Designing an antibody Fv against a vanilla BolA-like protein

Our target is the BolA-like protein from Vanilla planifolia.

Its sequence is: MASRSTNLLSRANRIRQVLQSNLEAIALRLKICHISMLGMLLKGDHEETHFNVKIVSAKFDGQGLVRRHRMVYDLLADELKNGLHAISIVAKTPQESGLA

The starting Fv, numbered sequentially along each chain, is: VH: QVQLVQSGAEVKKPGASVKVSCKASGYTFGSYPNSWVRQAPGQGIEWMGWIMEPLEFENYAQKVQGRVTMTTDRSTSTAYMDLRSLRSDDTAVYYCARSERDKGAYSIPSFHLIVWGQGTTVTVSS VL: DVVMTQSPLSLPVTLGQPASISCRSSQSLLLSSGDTFLNWFQQRPGQSPRRLIYKATNQDSGVPDRFSGSGSGTDFTLKISRVEAEDVGFYYCMQTFGITYTFGGGTKVEIK

Modelled complex:
Amino acid sequence: MASRSTNLLSRANRIRQVLQSNLEAIALRLKICHISMLGMLLKGDHEETHFNVKIVSAKFDGQGLVRRHRMVYDLLADELKNGLHAISIVAKTPQESGLA
Amino acid sequence: QVQLVQSGAEVKKPGASVKVSCKASGYTFGSYPNSWVRQAPGQGIEWMGWIMEPLEFENYAQKVQGRVTMTTDRSTSTAYMDLRSLRSDDTAVYYCARSERDKGAYSIPSFHLIVWGQGTTVTVSS
Amino acid sequence: DVVMTQSPLSLPVTLGQPASISCRSSQSLLLSSGDTFLNWFQQRPGQSPRRLIYKATNQDSGVPDRFSGSGSGTDFTLKISRVEAEDVGFYYCMQTFGITYTFGGGTKVEIK
């Protein structure tokens, strides 16, 4: 059981923490996306079912795009079982991002 | 040569906002992250966040999350830090700083706060 | 955020003698690449901070040889082999391991 308060409060915080720690991310941007105007009007952002992820990690060095996406998806397996419906991924190395 | 020149001192009341500017010269603006730190009187240094807008990355320290917005203007080579809902404990000297790229192996970049602005004193008092 | 703890908070030194400052992080700053993202800064009175050491052990350009960094993982040390009068000021460790950065609380170095 996770005992950290931020892990228990929202899906966005759980995803951020998992990606940051497991991929040693040097940059990470996570945005909640809504798939319908009606959903936005009725629920706001408390469902957190669709995300855009931008992540920069040296662990992507030497990995093709398909492999990078699997690396991210595998880390989010529990979330995908429990309400995360879709995730859009931009996964870059430090060199590709201009951060190195 | 690289320079960061900041806007002048500000005196504000609690609840107000302040926007500090940091004008850069001597390098291609937007190629390096712009960081902001502050130092309260007689205290240590506190990192507030960094932004690199061309890559759409920004990260803020937990303590100021929700109250701070960092932006850049490439046409004027100026970075901005906007701190809202000011409190007396926001009284500090605010510095902008930028990292330079390491000249060695680049597998993981190191953000070195090497070039610093002169500081902007913000005083929050009722 | 990663917590950085420095000791001592105040360090009176004798000119020409060695000095040592300790920094401890709440988690390892070692990446799988072998890099350790720990930096040391000096702030002389009335000046902006200046970086002395990066990646735990590397001297920055123009830093006198008397400054050296050591340590890995969670425990780090800045050493001054022979203190000079110009070394008076505050010293800070800083981690850039995560996507949020933190400084240690600082160590004031002053001449006895």

All structures and binding effects here are model predictions, and experiments might show something different.

We begin with heavy-chain Ile108 to Phe and light-chain Phe97 to Arg. For this pair, predicted binding to the target is higher. The starting design has no reliably placed complex, but now Phe108 in CDR-H3 rests on target Ile26, and Arg97 in CDR-L3 forms a salt bridge with target Glu24. A nonpolar ring suits isoleucine and a positive charge suits glutamate, so either substitution may contribute. This variant becomes the current lead.

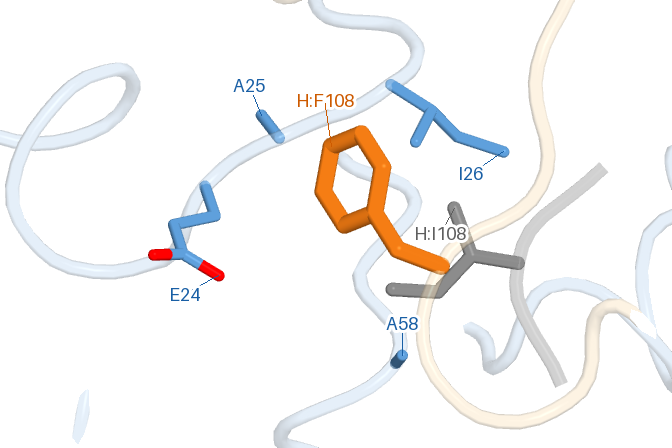
Heavy-chain Ile108 to Phe near target Glu24, Ile26 and Ala58, with the old side chain gray, the new one orange and target residues blue. Throughout, dashed lines are the polar contacts of just the one model drawn; the text follows the consensus of the predictions, so the two can differ.

Carrying heavy-chain Ser107 to Gly and light-chain Ile99 to Pro, the binder is expected to attach with about equal firmness. Position 107 only grazes the target either way. Proline keeps isoleucine's contacts with target Gln20 and Ala27 but gives up Ile26 and Leu28. The light-chain Arg97 salt bridge also disappears, suggesting that it is dispensable here. We keep the current lead.

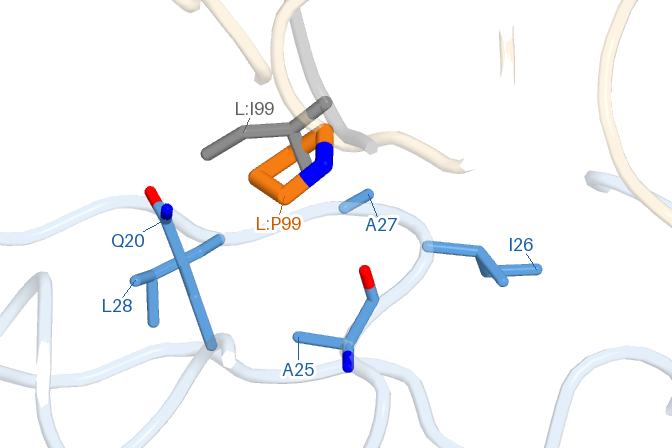
Light-chain Ile99 to Pro beside target Gln20, Ile26, Ala27 and Leu28.

The heavy-chain substitutions Pro54 to Lys and Arg101 to Val are roughly neutral for predicted affinity. Position 54 makes no lasting contact in either form. Arg101 hydrogen-bonds to the backbone of target Leu99 and touches Ala100, whereas valine lies against Leu99. A nonpolar contact may be compensating for a polar one. Neither substitution is kept.

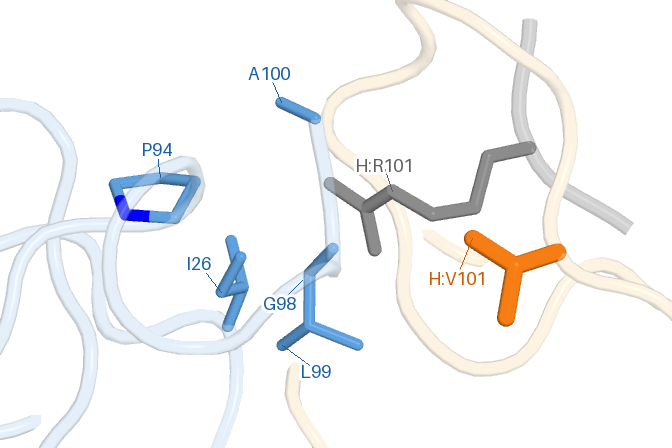
Heavy-chain Arg101 to Val beside target Gly98, Leu99 and Ala100.

In the variant with heavy-chain Phe57 to Tyr and light-chain Ser32 to Phe, the modelled hold on the target is weaker. In the current lead, Phe57 in CDR-H2 covers target strand residues Ala27, Leu28, Arg29, Lys54 and Val56, while Ser32 in CDR-L1 hydrogen-bonds to target Glu24. The variant cannot be placed with confidence. Burying a new hydroxyl at 57, or replacing a small polar group with a ring at 32, could be responsible. We discard both.

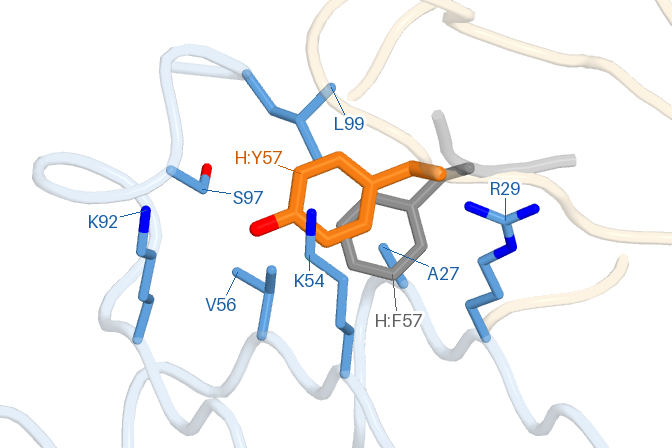
Heavy-chain Phe57 to Tyr with target Ala27, Arg29, Lys54 and Val56.

For heavy-chain Phe57 to Leu with light-chain Leu31 to Thr, computed binding is about steady. Leucine at 57 still meets target Ala27, Lys54 and Val56, and trades Leu28 and Arg29 for Leu99, so this patch seems to accept a nonpolar side chain without a ring. Thr31 draws back from target Glu24, while heavy-chain Trp50 and Leu55 gain contacts near the target's C-terminus. The current lead stands.

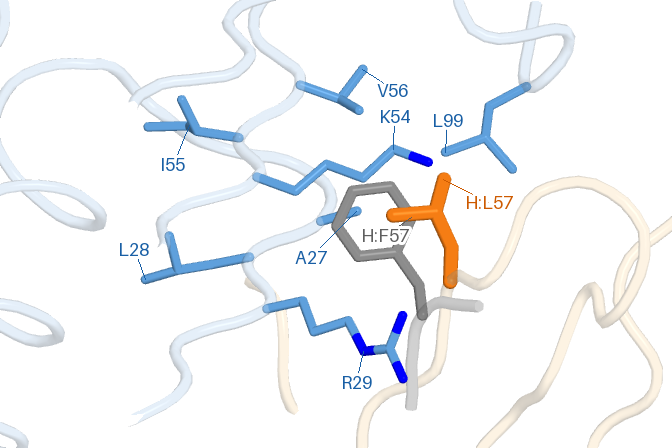
Heavy-chain Phe57 to Leu with target Ala27, Lys54, Val56 and Leu99.

With heavy-chain Glu56 to Gln and Phe108 to Leu, the binder is predicted to attach about as firmly. Glu56 has a salt bridge and a backbone hydrogen bond to target Arg29, which the uncharged glutamine merely brushes. Leu108 sits on target Ile26 as phenylalanine does. The contacts don't explain why the polar losses cost so little. We carry neither forward.

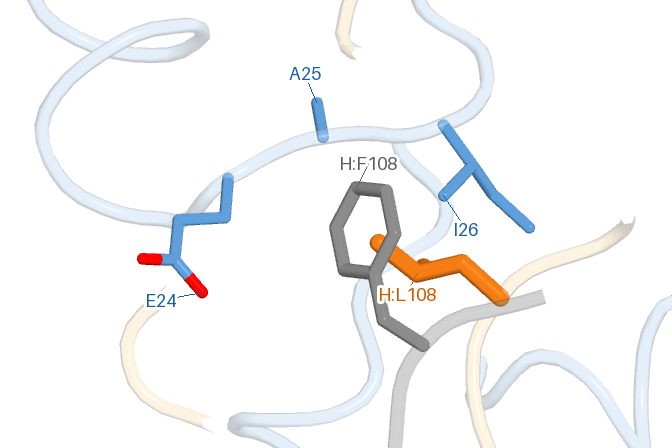
Heavy-chain Phe108 to Leu near target Glu24, Ala25 and Ile26.

Heavy-chain Glu56 to Pro and Tyr106 to Asn together have little effect on modelled affinity. Proline cannot form the salt bridge, but it keeps the backbone hydrogen bond to target Arg29 and leans against that residue. Next door, heavy-chain Leu55 loses its contacts with target Lys54, Ser97 and Leu99. Position 106 gives up only a faint touch on target Ala58. The current lead stays.

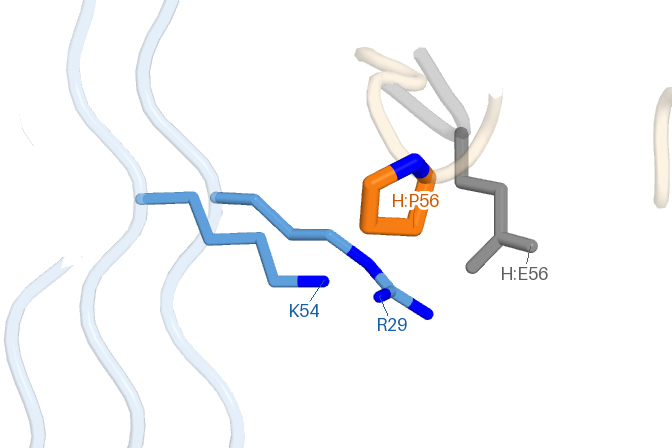
Heavy-chain Glu56 to Pro beside target Arg29 and Lys54.

In the variant with heavy-chain Met52 to Phe, Ser107 to Gly and Pro109 to Val, the predicted hold is much stronger. Phe52 extends methionine's contact with target Leu99 to Gly98, position 109 moves from target Ile26 to Ala100, and Gly107 remains peripheral. Elsewhere in the heavy chain, Trp50 reaches target Leu99, Arg101 bonds to the backbone of target Gly98, and Phe108 shifts from target Ile26 to Ala58.

Perhaps a more flexible CDR-H3 and a broad ring in CDR-H2 enclose the target's C-terminal tail better, though we cannot separate their effects. All three substitutions enter the current lead.

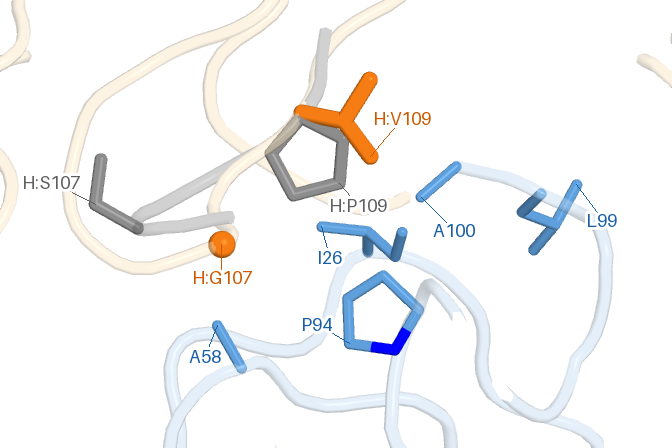
Heavy-chain Pro109 to Val and Ser107 to Gly with target Ile26, Ala58, Pro94 and Ala100.

For heavy-chain Leu55 to His, Phe57 to Glu and Asn59 to Ala, plus light-chain Ser32 to Tyr, predicted binding is far lower. No dependable complex emerges, so we can reason only from the old contacts. Leu55 touches target Ser97 and makes a backbone hydrogen bond to Lys54, while Asn59 makes little contact. Glutamate would put a charge where Phe57 covers target Ala27 and Val56, and tyrosine might crowd target Glu24. Either could hurt, and we drop the whole set.

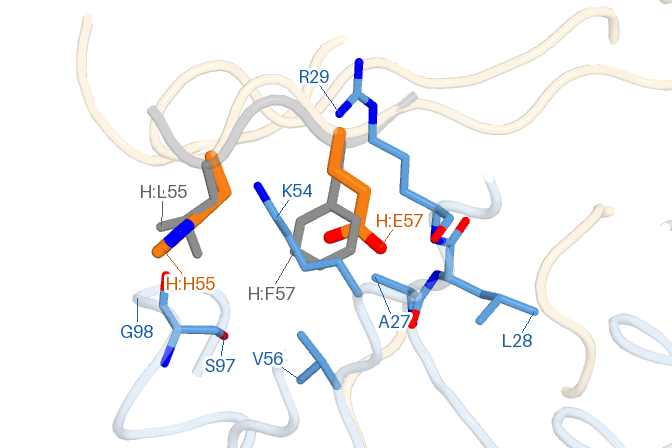
Heavy-chain Phe57 to Glu and Leu55 to His, overlaid on the earlier design's pose, with target Ala27, Lys54, Val56 and Ser97.

Carrying heavy-chain Glu58 to Asp and Phe108 to Lys, with light-chain Ile99 to Thr, the binder is expected to attach less firmly. The shorter Asp58 loses a salt bridge to target Arg29, and Lys108 loses the ring's contacts with target Glu24 and Ala58. Thr99 hydrogen-bonds to target Gln20 but no longer reaches Arg16 or Leu28. Heavy-chain Arg101 and Val109 also lose contacts with the tail, so the cost may be widely shared. Nothing is kept.

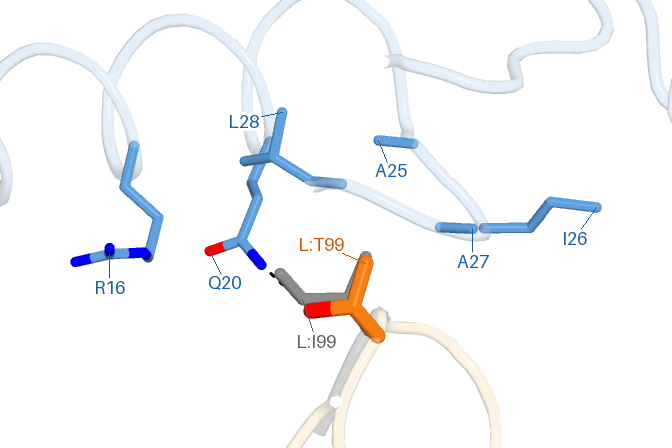
Light-chain Ile99 to Thr with target Arg16, Gln20 and Ala25 through Leu28.

The substitutions heavy-chain Glu56 to Asp and light-chain Ala56 to Val are about neutral for computed affinity. Aspartate keeps the backbone hydrogen bond to target Arg29 but not the salt bridge, which again seems to add little by itself. The light-chain position, in CDR-L2, has no stable contact before or after. We stay with the current lead.

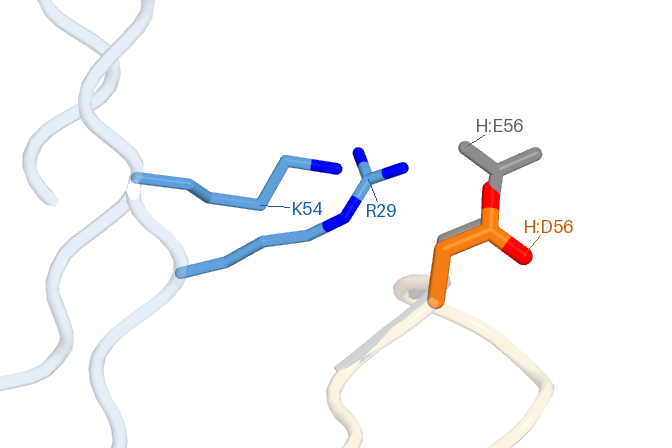
Heavy-chain Glu56 to Asp beside target Arg29 and Lys54.

In the variant with heavy-chain Phe52 to Met and light-chain Leu31 to Arg, Arg97 to Lys and Ile99 to Pro, the modelled hold is much weaker. The binder shifts on the target. Met52 loses the ring's contacts with target Gly98 and Leu99, Lys97 fails to bridge to target Glu24, and Pro99 covers less than isoleucine does. New hydrogen bonds from Arg31 to the backbone of target Glu24 and Ala25 apparently cannot compensate. We set this variant aside.

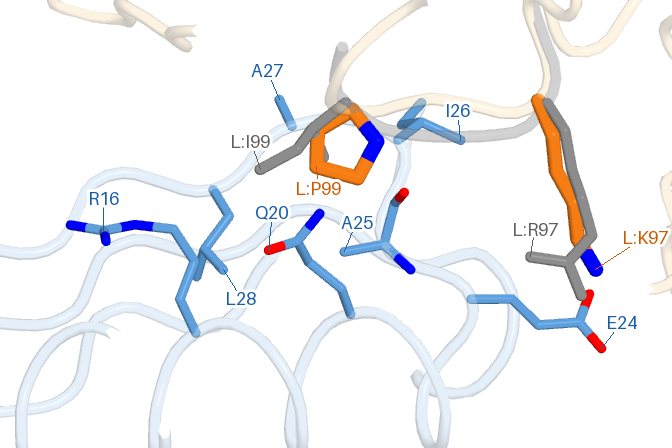
Light-chain Ile99 to Pro and Arg97 to Lys with target Gln20, Glu24, Ala25 and Ala27.

For heavy-chain Pro54 to Lys and Glu56 to Asp, with light-chain Thr57 to Ser and Ile99 to Pro, predicted binding is higher. Where Glu56 engages only target Arg29, Asp56 makes salt bridges and backbone hydrogen bonds with both Arg29 and Lys54. Pro99 keeps target Gln20, Ala25, Ala27 and Leu28 but releases Arg16 and Ile26. The other two substituted positions make no lasting contact, while heavy-chain Leu55 and Phe57 gain target Leu99.

An acid shared between two basic residues is an appealing explanation, but Asp56 has already appeared in a neutral variant, so the gain probably depends on the combination. All four substitutions join the current lead.

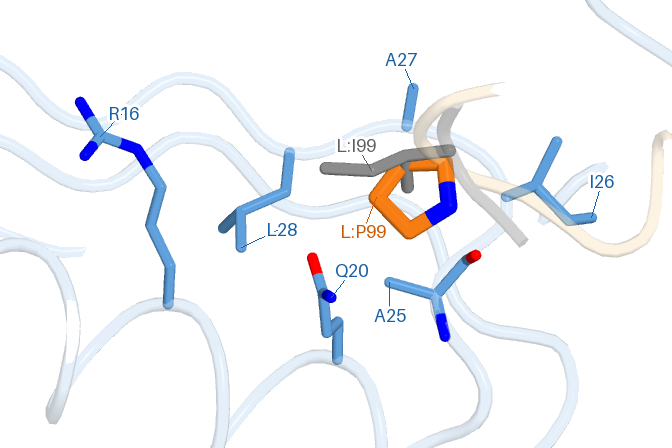
Light-chain Ile99 to Pro with target Arg16, Gln20 and Ala25 through Leu28.

With heavy-chain Ser31 to Asn and Ile114 to Asp, and light-chain Leu30 to Val and Arg97 to Lys, the binder is predicted to attach far less firmly. Lys97 loses the salt bridge to target Glu24, and Val30 loses a glancing contact there. Neither heavy-chain site steadily touches the target, yet heavy-chain Asp56 and Arg101 lose hydrogen bonds to target Arg29 and Gly98, respectively. A new charge at 114 might disturb CDR-H3 indirectly. The current lead remains.

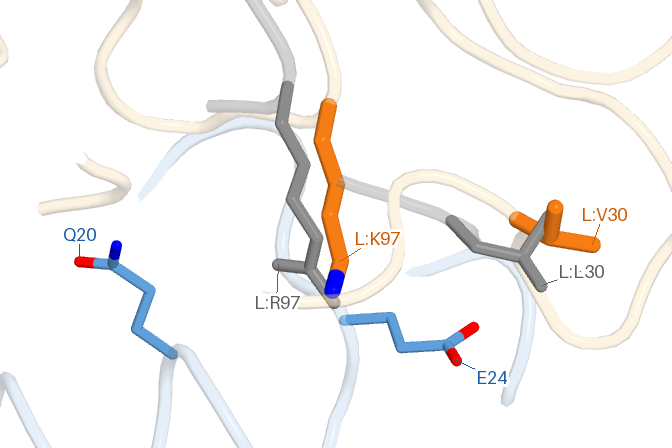
Light-chain Arg97 to Lys and Leu30 to Val near target Gln20 and Glu24.

Heavy-chain Phe57 to Glu, Phe108 to Trp and Phe111 to Leu, with light-chain Leu31 to Val, sharply reduce predicted affinity. The variant has no trustworthy binding arrangement. In the current lead, Phe57 and Phe111 both meet target Leu99, while Phe108 and Leu31 both meet target Glu24, so two regions are altered at once. Glutamate on the partly nonpolar patch under 57 is again a suspect, though not an isolated one. We keep none of these.

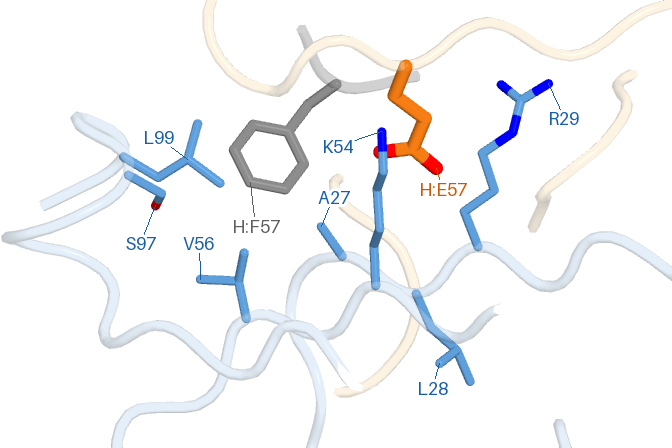
Heavy-chain Phe57 to Glu with target Ala27, Lys54, Val56 and Leu99.

In the variant with heavy-chain Gly30 to Thr, Arg101 to Val and Tyr106 to Arg, the computed hold is weaker. Valine's side chain cannot replace arginine's hydrogen bonds to the backbone of target Gly98 and Leu99. Position 30 stays out of contact, and 106 still skims target Ala58. Heavy-chain Asp56 also loses its bridge to target Arg29. Since an earlier variant tolerates Val101, any cost seems to depend on context. We retain the current lead.

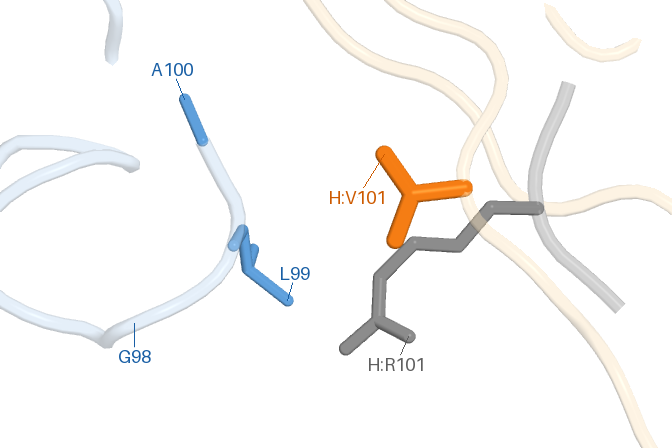
Heavy-chain Arg101 to Val with target Gly98, Leu99 and Ala100.

For heavy-chain Phe57 to Met, Arg101 to Val and Phe108 to His, with light-chain Arg97 to Lys, predicted binding is about steady. The nonpolar Met57 covers target Ala27, Leu28, Arg29 and Lys54, and His108 keeps target Ile26. Val101 loses the bonds to the tail, and Lys97 the bridge to target Glu24. The contacts don't account for this tolerance, which warns us against calling either arginine essential. These substitutions are not adopted.

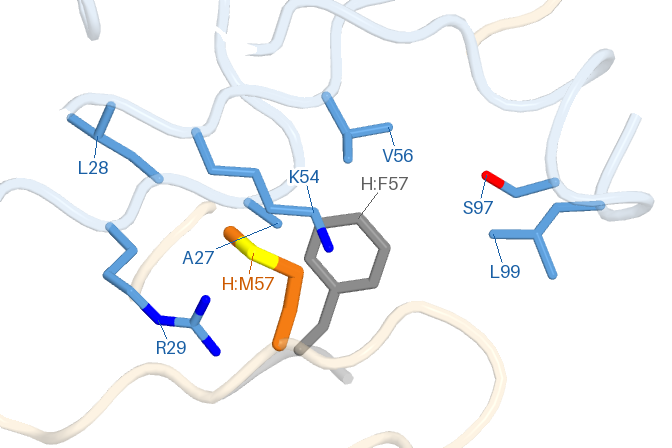
Heavy-chain Phe57 to Met with target Ala27, Leu28, Arg29 and Lys54.

The best design overall is therefore the thirteenth variant, predicted to bind far better than the start. It carries heavy-chain Phe52, Lys54, Asp56, Gly107, Phe108 and Val109, and light-chain Ser57, Arg97 and Pro99.

Its sequence is: VH: QVQLVQSGAEVKKPGASVKVSCKASGYTFGSYPNSWVRQAPGQGIEWMGWIFEKLDFENYAQKVQGRVTMTTDRSTSTAYMDLRSLRSDDTAVYYCARSERDKGAYGFVSFHLIVWGQGTTVTVSS VL: DVVMTQSPLSLPVTLGQPASISCRSSQSLLLSSGDTFLNWFQQRPGQSPRRLIYKASNQDSGVPDRFSGSGSGTDFTLKISRVEAEDVGFYYCMQTRGPTYTFGGGTKVEIK

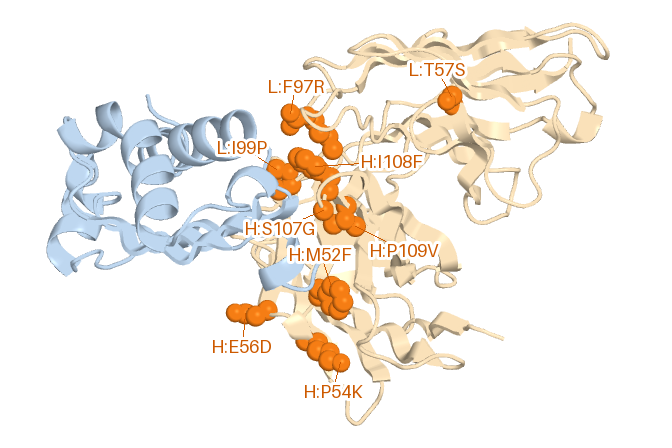
The whole final complex, with the target pale blue, the binder pale orange and side chains that differ from the start as orange spheres.

So what does this target want? The predictions favor nonpolar side chains around its C-terminal Leu99, supplied by heavy-chain Phe52, Leu55, Phe57, Val109 and Phe111, with Arg101 bonding to the tail's backbone. On the target's strands, they favor a hydrophobic residue at heavy-chain 57, where Phe, Leu and Met all serve, and Phe at heavy-chain 108, with Leu or His tolerated. Acids at heavy-chain 56 and 58 complement the basic patch of target Arg29 and Lys54. In the light chain, Leu31, Ser32 and Arg97 surround target Glu24, and Pro or Ile at 99 fits against target Gln20 and Ala27.

The predictions disfavor variants with Glu at heavy-chain 57, Lys or Trp at heavy-chain 108, or an aromatic ring at light-chain 32, although each comes with other substitutions. Individual salt bridges can often be lost at little predicted cost, so judge each one together with the packing around it.